# Nanobody mutations against ribonuclease VapC

Target, ribonuclease VapC from Nitrospirales: MTLVIDANVGLKWFIEEPRSSAARKILEKGGSFIAPDIVIPEICNVVWKKVKNQEITPEQGQAIVTNVSMIFDHIVSSSELAKRAFDLAVQFNHPVYDCLYLALAERESITLVTDDAKLMTVAKKAKLARFVQAL

Starting nanobody, numbered sequentially along the chain: QVQLQESGGGSVQAGGSLRLSCVASGSLFRYLTVDWYRQAPGKQRELVAGIFKERYINYGDFVKGRFTISRDNAKNTVYLQMDSLKPEDTAVYYCAAISILDVEPDATYWGHGTQVTVSS

Modelled complex:
């Protein structure tokens, strides 16, 4: 089973947070994970903030950054998704970055797993709820 | 959390072949980077081969096409096929694994090693 994984869910695979157990169960089922290319800098930026706030060490942060792209089986260029993501962002007044994930899920007809309530709300308004699942 | 068990070592004449196996216990085998290392008496441990997801494969320079690493996720096993063995390949071979999900320094899991002896 192939899933679109957003940055927050992907991060829970590396760092213990609420619902990390649910995120790990996704890994245990096996399958393929894809995301828009922005998933990498998004995860890296959250990791940087956690290092800055002393929630993890710089060494732990480096380990995550080094390994993060290897967990995804395919990273899709945002240039392929931009037109649809922009239309969603304009229509529903929501950041393009999040809409890239929704555009990918729609294009491939596969489920996006997220714990972002605002993105789930956008999906419902866009009549794309069938492509989104809460973590 | 990961335990590794090597097998397949033994004695062989130069030019012969051996297949080493490394069985990993625990969940999430597909997210382990698994390496084979070797250490001969009086020498430093050196990388022989590494594999992740059947597609990220690397070999030590001395291998020169004589060894092949592979994995079987259904059996939680990584194999090292060693062909055209030479006396200088005599060493203890260790399986080592790192989960790409682990963020701790020194999070390498090691097996106990298996002896390979190549006679001239």
């Amino acid at each position: 089973m192939t899933l679109v994984i957003d940055a927050n869910v992907g991060l829970k695979w590396f760092i213990e947070e609420p619902r990390s157990s649910a995120a790990r169960k996704i890994l245990e089922k096996g399958g393929s994970f894809i995301a828009p290319d922005i998933v990498i800098p998004e995860i890296c930026n959250v990791v940087w903030k956690k290092v800055k706030n002393q929630e993890i060490t710089p060494e732990q942060g480096q380990a995550i950054v080094t390994n993060v792209s290897m967990i995804f089986d395919h990273i899709v260029s945002s240039s392929e998704l931009a037109k649809r993501a922009f239309d969603l962002a304009v229509q529903f007044n929501h950041p393009v970055y999040d809409c890239l994930y929704l555009a990918l899920a729609e294009r491939e007809s596969i489920t996006l797993v997220t714990d972002d309530a605002k993105l789930m709300t956008v999906a419902k308004k866009a009549k794309l709820a069938r492509f989104v699942q809460a973590l | 959390q990961v335990q590794l068990q090597e097998s397949g070592g033994g004695s062989v004449q130069a030019g012969g072949s051996l297949r080493l196996s490394c069985v990993a216990s625990g969940s999430l085998f597909r997210y382990l980077t698994v390496d084979w290392y070797r250490q001969a008496p009086g020498k430093q441990r050196e990388l022989v081969a590494g594999i992740f997801k059947e597609r990220y494969i690397n070999y030590g320079d001395f291998v020169k096409g004589r060894f092949t690493i592979s994995r079987d996720n259904a059996k939680n096993t990584v194999y090292l096929q060693m062909d055209s063995l030479k006396p200088e390949d005599t060493a203890v071979y260790y399986c080592a694994a790192i989960s790409i999900l682990d963020v701790e320094p020194d999070a390498t899991y090691w097996g106990h090693g298996t002896q390979v002896t190549v006679s001239s």

All the structures and effects described here were predicted by computer and judged at the binding interface, not measured.

Variant 1. We began with L101G in the nanobody's CDR3, where the leucine rested against the target's F14 and L27. The mutation hurt predicted binding badly, and the nanobody could no longer be placed reliably on the target. Glycine leaves a hydrophobic surface uncovered and loosens the loop, and either effect could have been responsible.

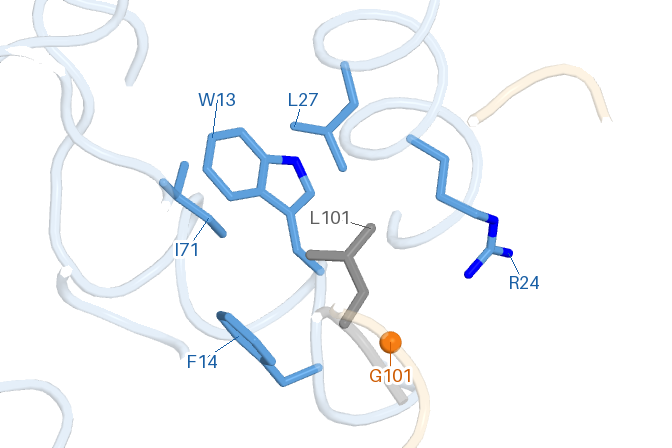
L101G near the target's W13, F14, L27 and I71, with the old side chain gray, the new one orange and target residues blue. Here and below, any dashes link polar atoms that lie close in one sampled model; only those that persist from model to model count as bonds in the text.

Variant 2. L101Y+V103Y replaced the same leucine along with a CDR3 valine that touched the target's F14, Q60 and I64. Next to the working design, still the starting sequence, this variant was predicted to bind far worse. Again no dependable binding arrangement emerged. Two large rings with polar tips may have been too much for this mostly hydrophobic surface, though we could not blame either alone.

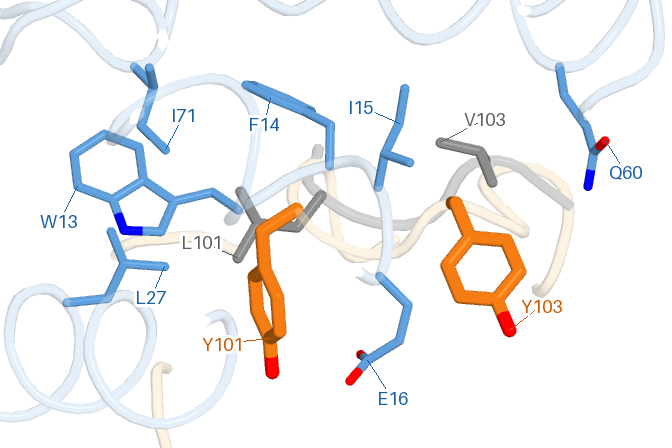
L101Y+V103Y near the target's W13, F14, L27, Q60 and I71.

Variant 3. F52I changed a CDR2 phenylalanine that lay against the target's M70. The computed verdict was no real difference. Isoleucine kept that contact, and the nanobody's R30 picked up a salt bridge to the target's D73. The flexible methionine apparently accepted a branched partner as readily as a ring. We kept the starting sequence.

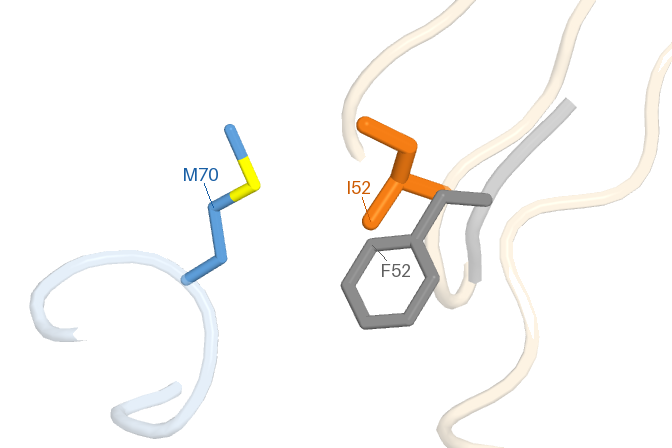
F52I beside the target's M70.

Variant 4. F52N+R55G altered that same partner of M70, plus a CDR2 arginine that only grazed the target's D73. With both in place, predicted binding fell. Neither new residue held a lasting contact, and the nanobody's K53 lost its hydrogen bond to the backbone of the target's I71. Polar asparagine probably suited methionine poorly, but losing the arginine could also have unsettled the loop.

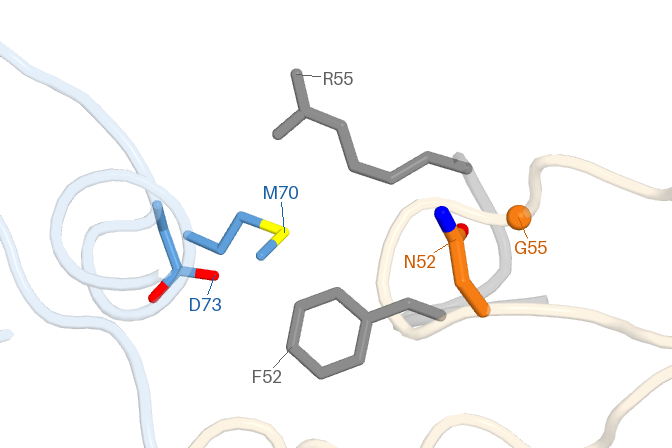
F52N+R55G near the target's M70 and D73.

Variant 5. T33I+I100V paired a CDR1 threonine that had no stable target contact with a CDR3 isoleucine that touched the target's N67, M70 and I71 and hydrogen-bonded through its backbone to N67. The modelled complex stayed about as strong as before. I33 reached M70, and V100 kept all the old interactions, so the smaller side chain seemed sufficient. The pair was not adopted here.

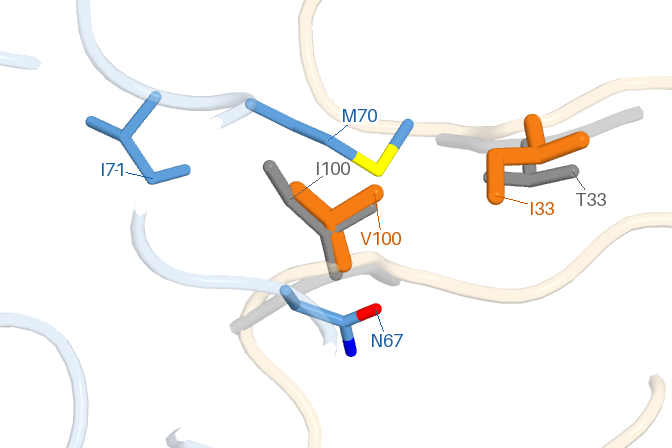
T33I+I100V near the target's N67, M70 and I71.

Variant 6. L101F returned to the leucine lying against the target's F14 and L27. This mutation helped predicted binding. Phenylalanine kept both partners and added W13 and I71. Elsewhere, the nanobody's V103 reached the target's A63, and R30 formed a salt bridge with D73. A flat, nonpolar ring probably filled this aromatic and aliphatic patch more completely than leucine had. The variant became the working design.

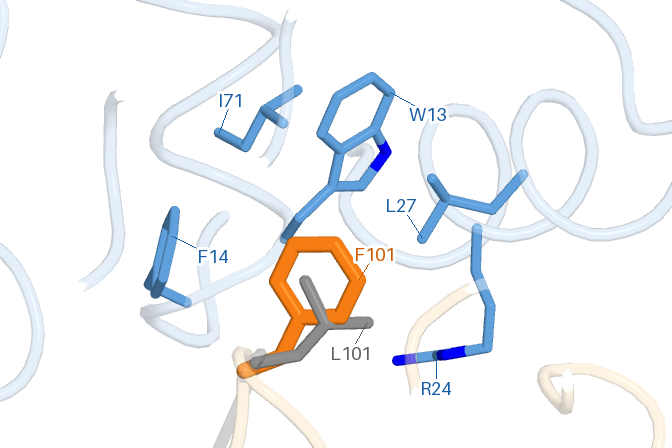
L101F among the target's W13, F14, L27 and I71.

Variant 7. I98K+V103I changed two CDR3 residues: I98 had no lasting target contact, while V103 now touched the target's Q60, A63 and I64. The variant was predicted to bind better than the working design. I103 held those contacts and also reached F14, K98 stayed out of contact, and the nanobody's R55 gained a hydrogen bond to the target's D73 backbone. Isoleucine's extra carbon offered a plausible explanation, although an indirect effect of the lysine could not be excluded. We carried both forward.

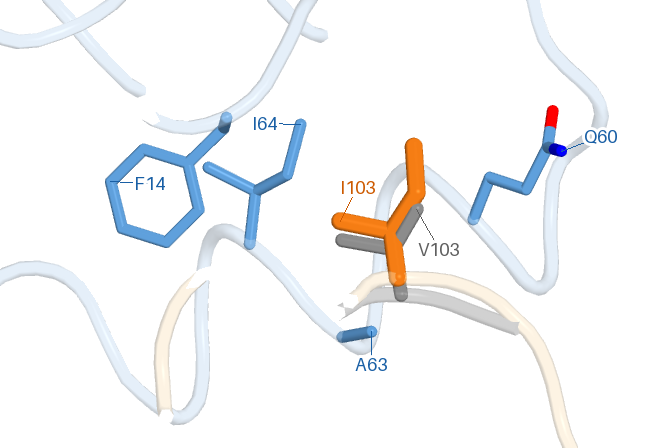
V103I among the target's F14, Q60, A63 and I64.

Variant 8. I100P replaced the isoleucine that now touched the target's N67 and M70 and made the backbone hydrogen bond to N67. The predicted result was worse binding. That bond survived, and the side chain traded M70 for I71, so the contacts did not readily explain the loss. Proline's rigid backbone may have strained CDR3.

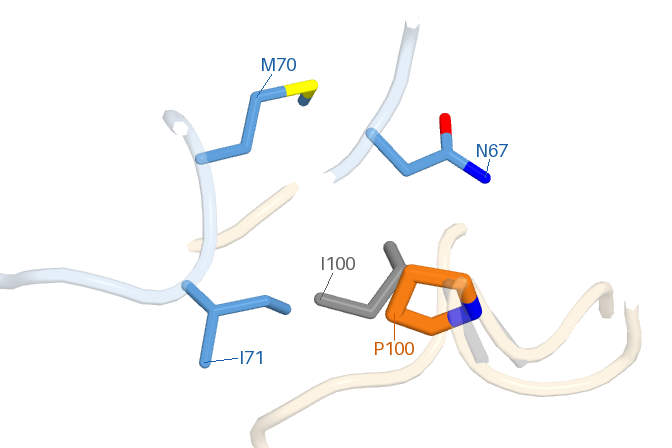
I100P near the target's N67, M70 and I71.

Variant 9. Y56F removed the hydroxyl from a CDR2 tyrosine that leaned on the target's M70. Predicted binding stayed about level. Phenylalanine made the same contact, suggesting that the hydroxyl contributed little. The working design kept its tyrosine.

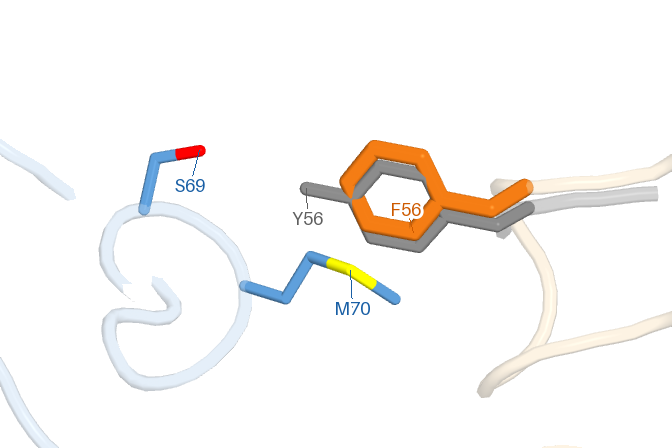
Y56F near the target's S69 and M70.

Variant 10. R30K changed a CDR1 arginine that at this stage hydrogen-bonded to the backbone of the target's G31. The complex was predicted to hold about as well as before. Lysine made the same bond, so either long, positively charged donor appeared adequate. We retained the arginine.

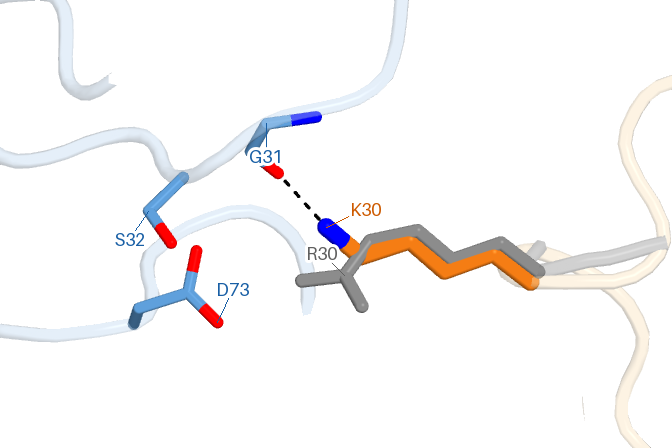
R30K near the target's G31, S32 and D73.

Variant 11. Y31N+F101W changed the CDR1 tyrosine that lay against the target's L27 and F33, and the phenylalanine set among W13, F14, L27 and I71. The pair hurt predicted binding severely. N31 made no stable contact, whereas W101 kept all of phenylalanine's partners. The missing tyrosine ring was the visible loss, but tryptophan might also have fitted awkwardly while touching the same residues.

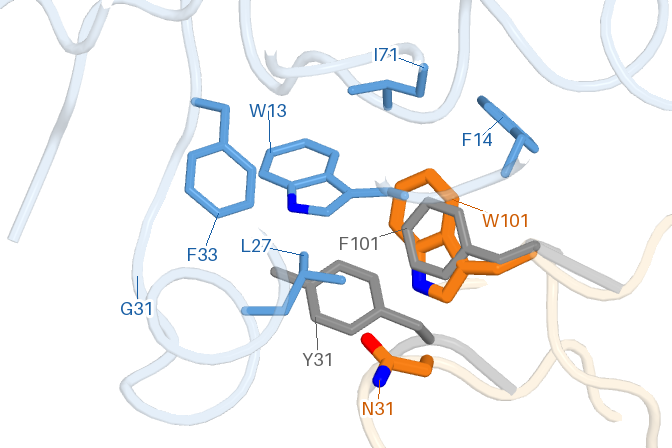
Y31N+F101W near the target's W13, F14, L27, F33 and I71.

Variant 12. In K53Q+I103A, the original CDR2 lysine had formed a salt bridge with the target's D73 and hydrogen bonds to the backbone of M70 and I71, while the isoleucine had touched F14, Q60, A63 and I64. Compared with the working design, modelled binding was worse. Neutral Q53 merely brushed D73, and A103 lost F14 and A63. The nanobody's R55 swapped its bond to the D73 backbone for one to the M70 backbone and took up a salt bridge with D73. That apparently did not make up for the lost lysine, the reduced hydrophobic bulk, or both.

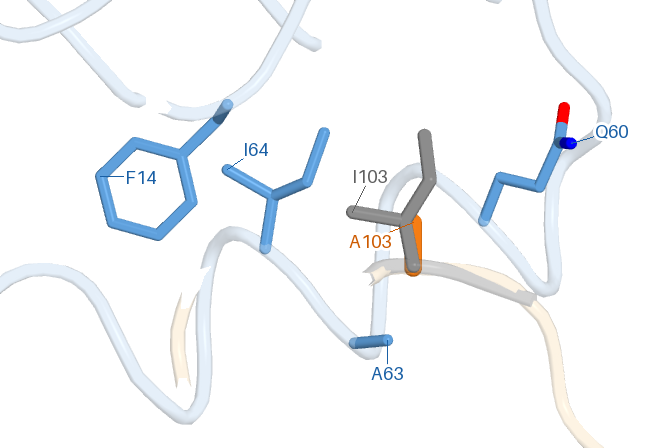
I103A near the target's F14, Q60, A63 and I64.

Variant 13. F101L+I103V restored the starting residues at the two positions flanking the target's F14, while leaving K98 in the nanobody. The prediction came out worse. L101 lacked the ring's contacts with W13 and L27, and V103 lacked A63. This supported the idea that fuller hydrophobic coverage lay behind the earlier gains, and suggested that K98 alone could not sustain them.

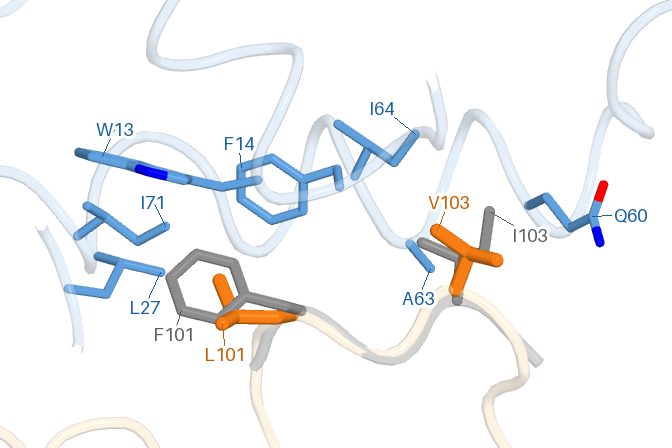
F101L+I103V near the target's W13, F14, L27, A63 and I64.

Variant 14. R55T+I103P replaced the arginine bonded to the target's D73 backbone and the isoleucine lying against F14, Q60, A63 and I64. With these in place, computed binding dropped. T55 made no lasting contact, and P103 lost F14 and only skimmed the others. Both replacements probably lacked the necessary reach, and proline may also have reshaped the loop.

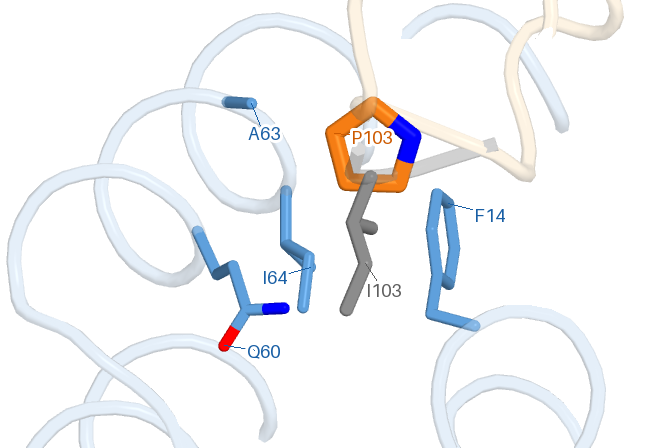
I103P near the target's F14, Q60, A63 and I64.

Variant 15. Y31H+F101L changed both rings that touched the target's L27, with Y31 also reaching F33 and F101 also reaching W13, F14 and I71. The modelled complex weakened. H31 kept L27 but lost F33, and L101 lost W13. Leucine had already proved less favorable than phenylalanine in the predictions, so the cost of the smaller, more polar histidine remained uncertain.

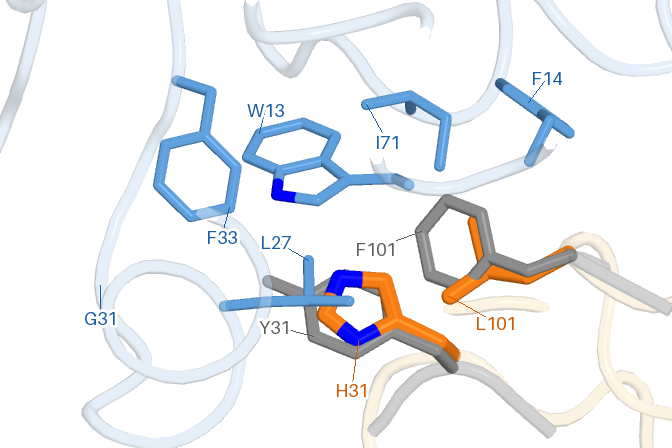
Y31H+F101L near the target's W13, F14, L27, F33 and I71.

Variant 16. Y31G+I103P replaced the tyrosine against the target's L27 and F33 and the isoleucine against F14, Q60, A63 and I64. The combination did heavy damage to predicted binding. G31 made no stable contact, P103 kept only Q60, and the nanobody's E104 lost its hydrogen bond to Q60. New contacts from the nanobody's R30 to the target's E28, including a backbone hydrogen bond, did not rescue it. The drop exceeded that of R55T+I103P, hinting that Y31 mattered more than R55.

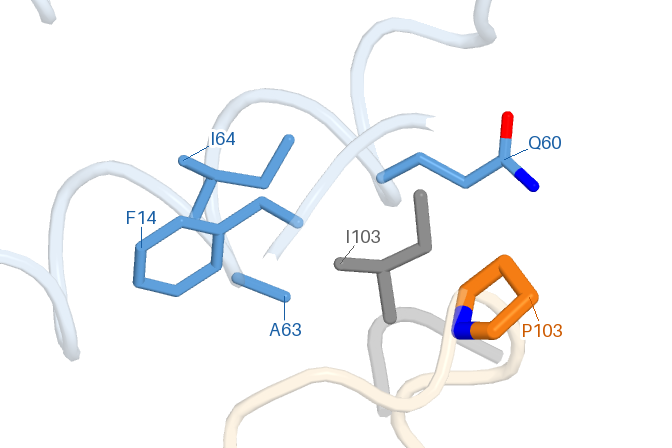
I103P beside the target's F14, Q60, A63 and I64.

Variant 17. Y56W enlarged the CDR2 ring resting on the target's M70. The variant was predicted to bind about as well as the working design. Tryptophan found no additional partner, so, as with Y56F, the choice of ring seemed to matter little. Tyrosine stayed.

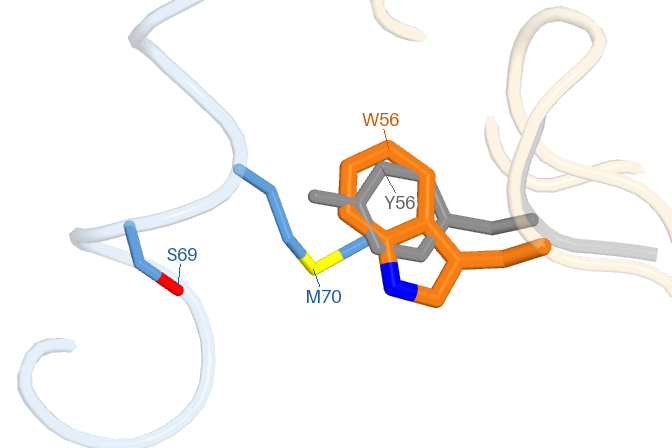
Y56W near the target's S69 and M70.

Variant 18. T33I+I100V was tested again, now alongside K98, F101 and I103. Here T33 grazed the target's M70, and I100 touched N67 and M70 and made the backbone bond to N67. This time the computed verdict was better binding. I33 lightly touched N67 and M70, while V100 kept its interactions with N67 and traded M70 for I71. Proline had made the same trade and fared worse, so the contacts alone did not explain the gain. Because the pair had been neutral earlier, its benefit probably depended on the changed CDR3. We kept both mutations.

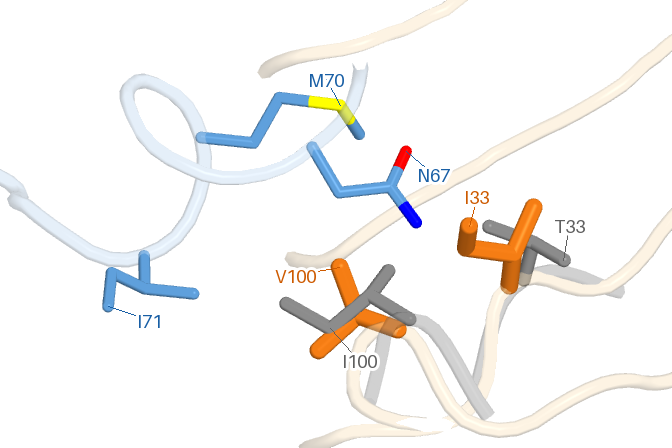
T33I+I100V beside the target's N67, M70 and I71.

The best design carried T33I+I98K+I100V+L101F+V103I. It was predicted to bind far better than the starting nanobody, with a confidently modelled interface.

Final sequence: QVQLQESGGGSVQAGGSLRLSCVASGSLFRYLIVDWYRQAPGKQRELVAGIFKERYINYGDFVKGRFTISRDNAKNTVYLQMDSLKPEDTAVYYCAAKSVFDIEPDATYWGHGTQVTVSS

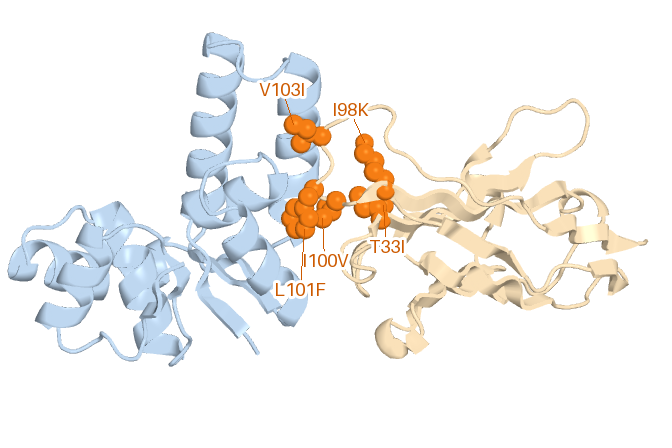
The whole final complex, with the target pale blue, the nanobody pale orange and the side chains that differ from the start as orange spheres.

What did this target want from a binder? Above all, the predictions favored well-fitted hydrophobic side chains in CDR3: phenylalanine at 101 against the target's W13, F14, L27 and I71, and isoleucine at 103 against F14, Q60, A63 and I64. They favored a branched residue at 100 with its backbone bonded to N67, and valine paired with I33 was preferred once the other CDR3 mutations were present. In CDR1, they favored keeping Y31 against the target's L27 and F33, although that tyrosine was never changed alone. The nanobody's L28, against L27 and E28, was not tested.

Around this core, the favored designs kept positively charged K53 and R55 by the target's D73 and the nearby backbone, and E104 hydrogen-bonded to Q60. The nanobody positions facing M70 were more forgiving, with phenylalanine or isoleucine at 52 and any of the tested aromatics at 56 giving similar predictions.

The predictions argued against glycine at 101 and proline at 100. They also disfavored combinations that put small or polar residues at 31 or 52, removed the charge at 53 or 55, or placed alanine or proline at 103. Nor was bigger always better, since the variants with tyrosine at both 101 and 103, or tryptophan at 101 alongside Y31N, had some of the poorest predicted binding.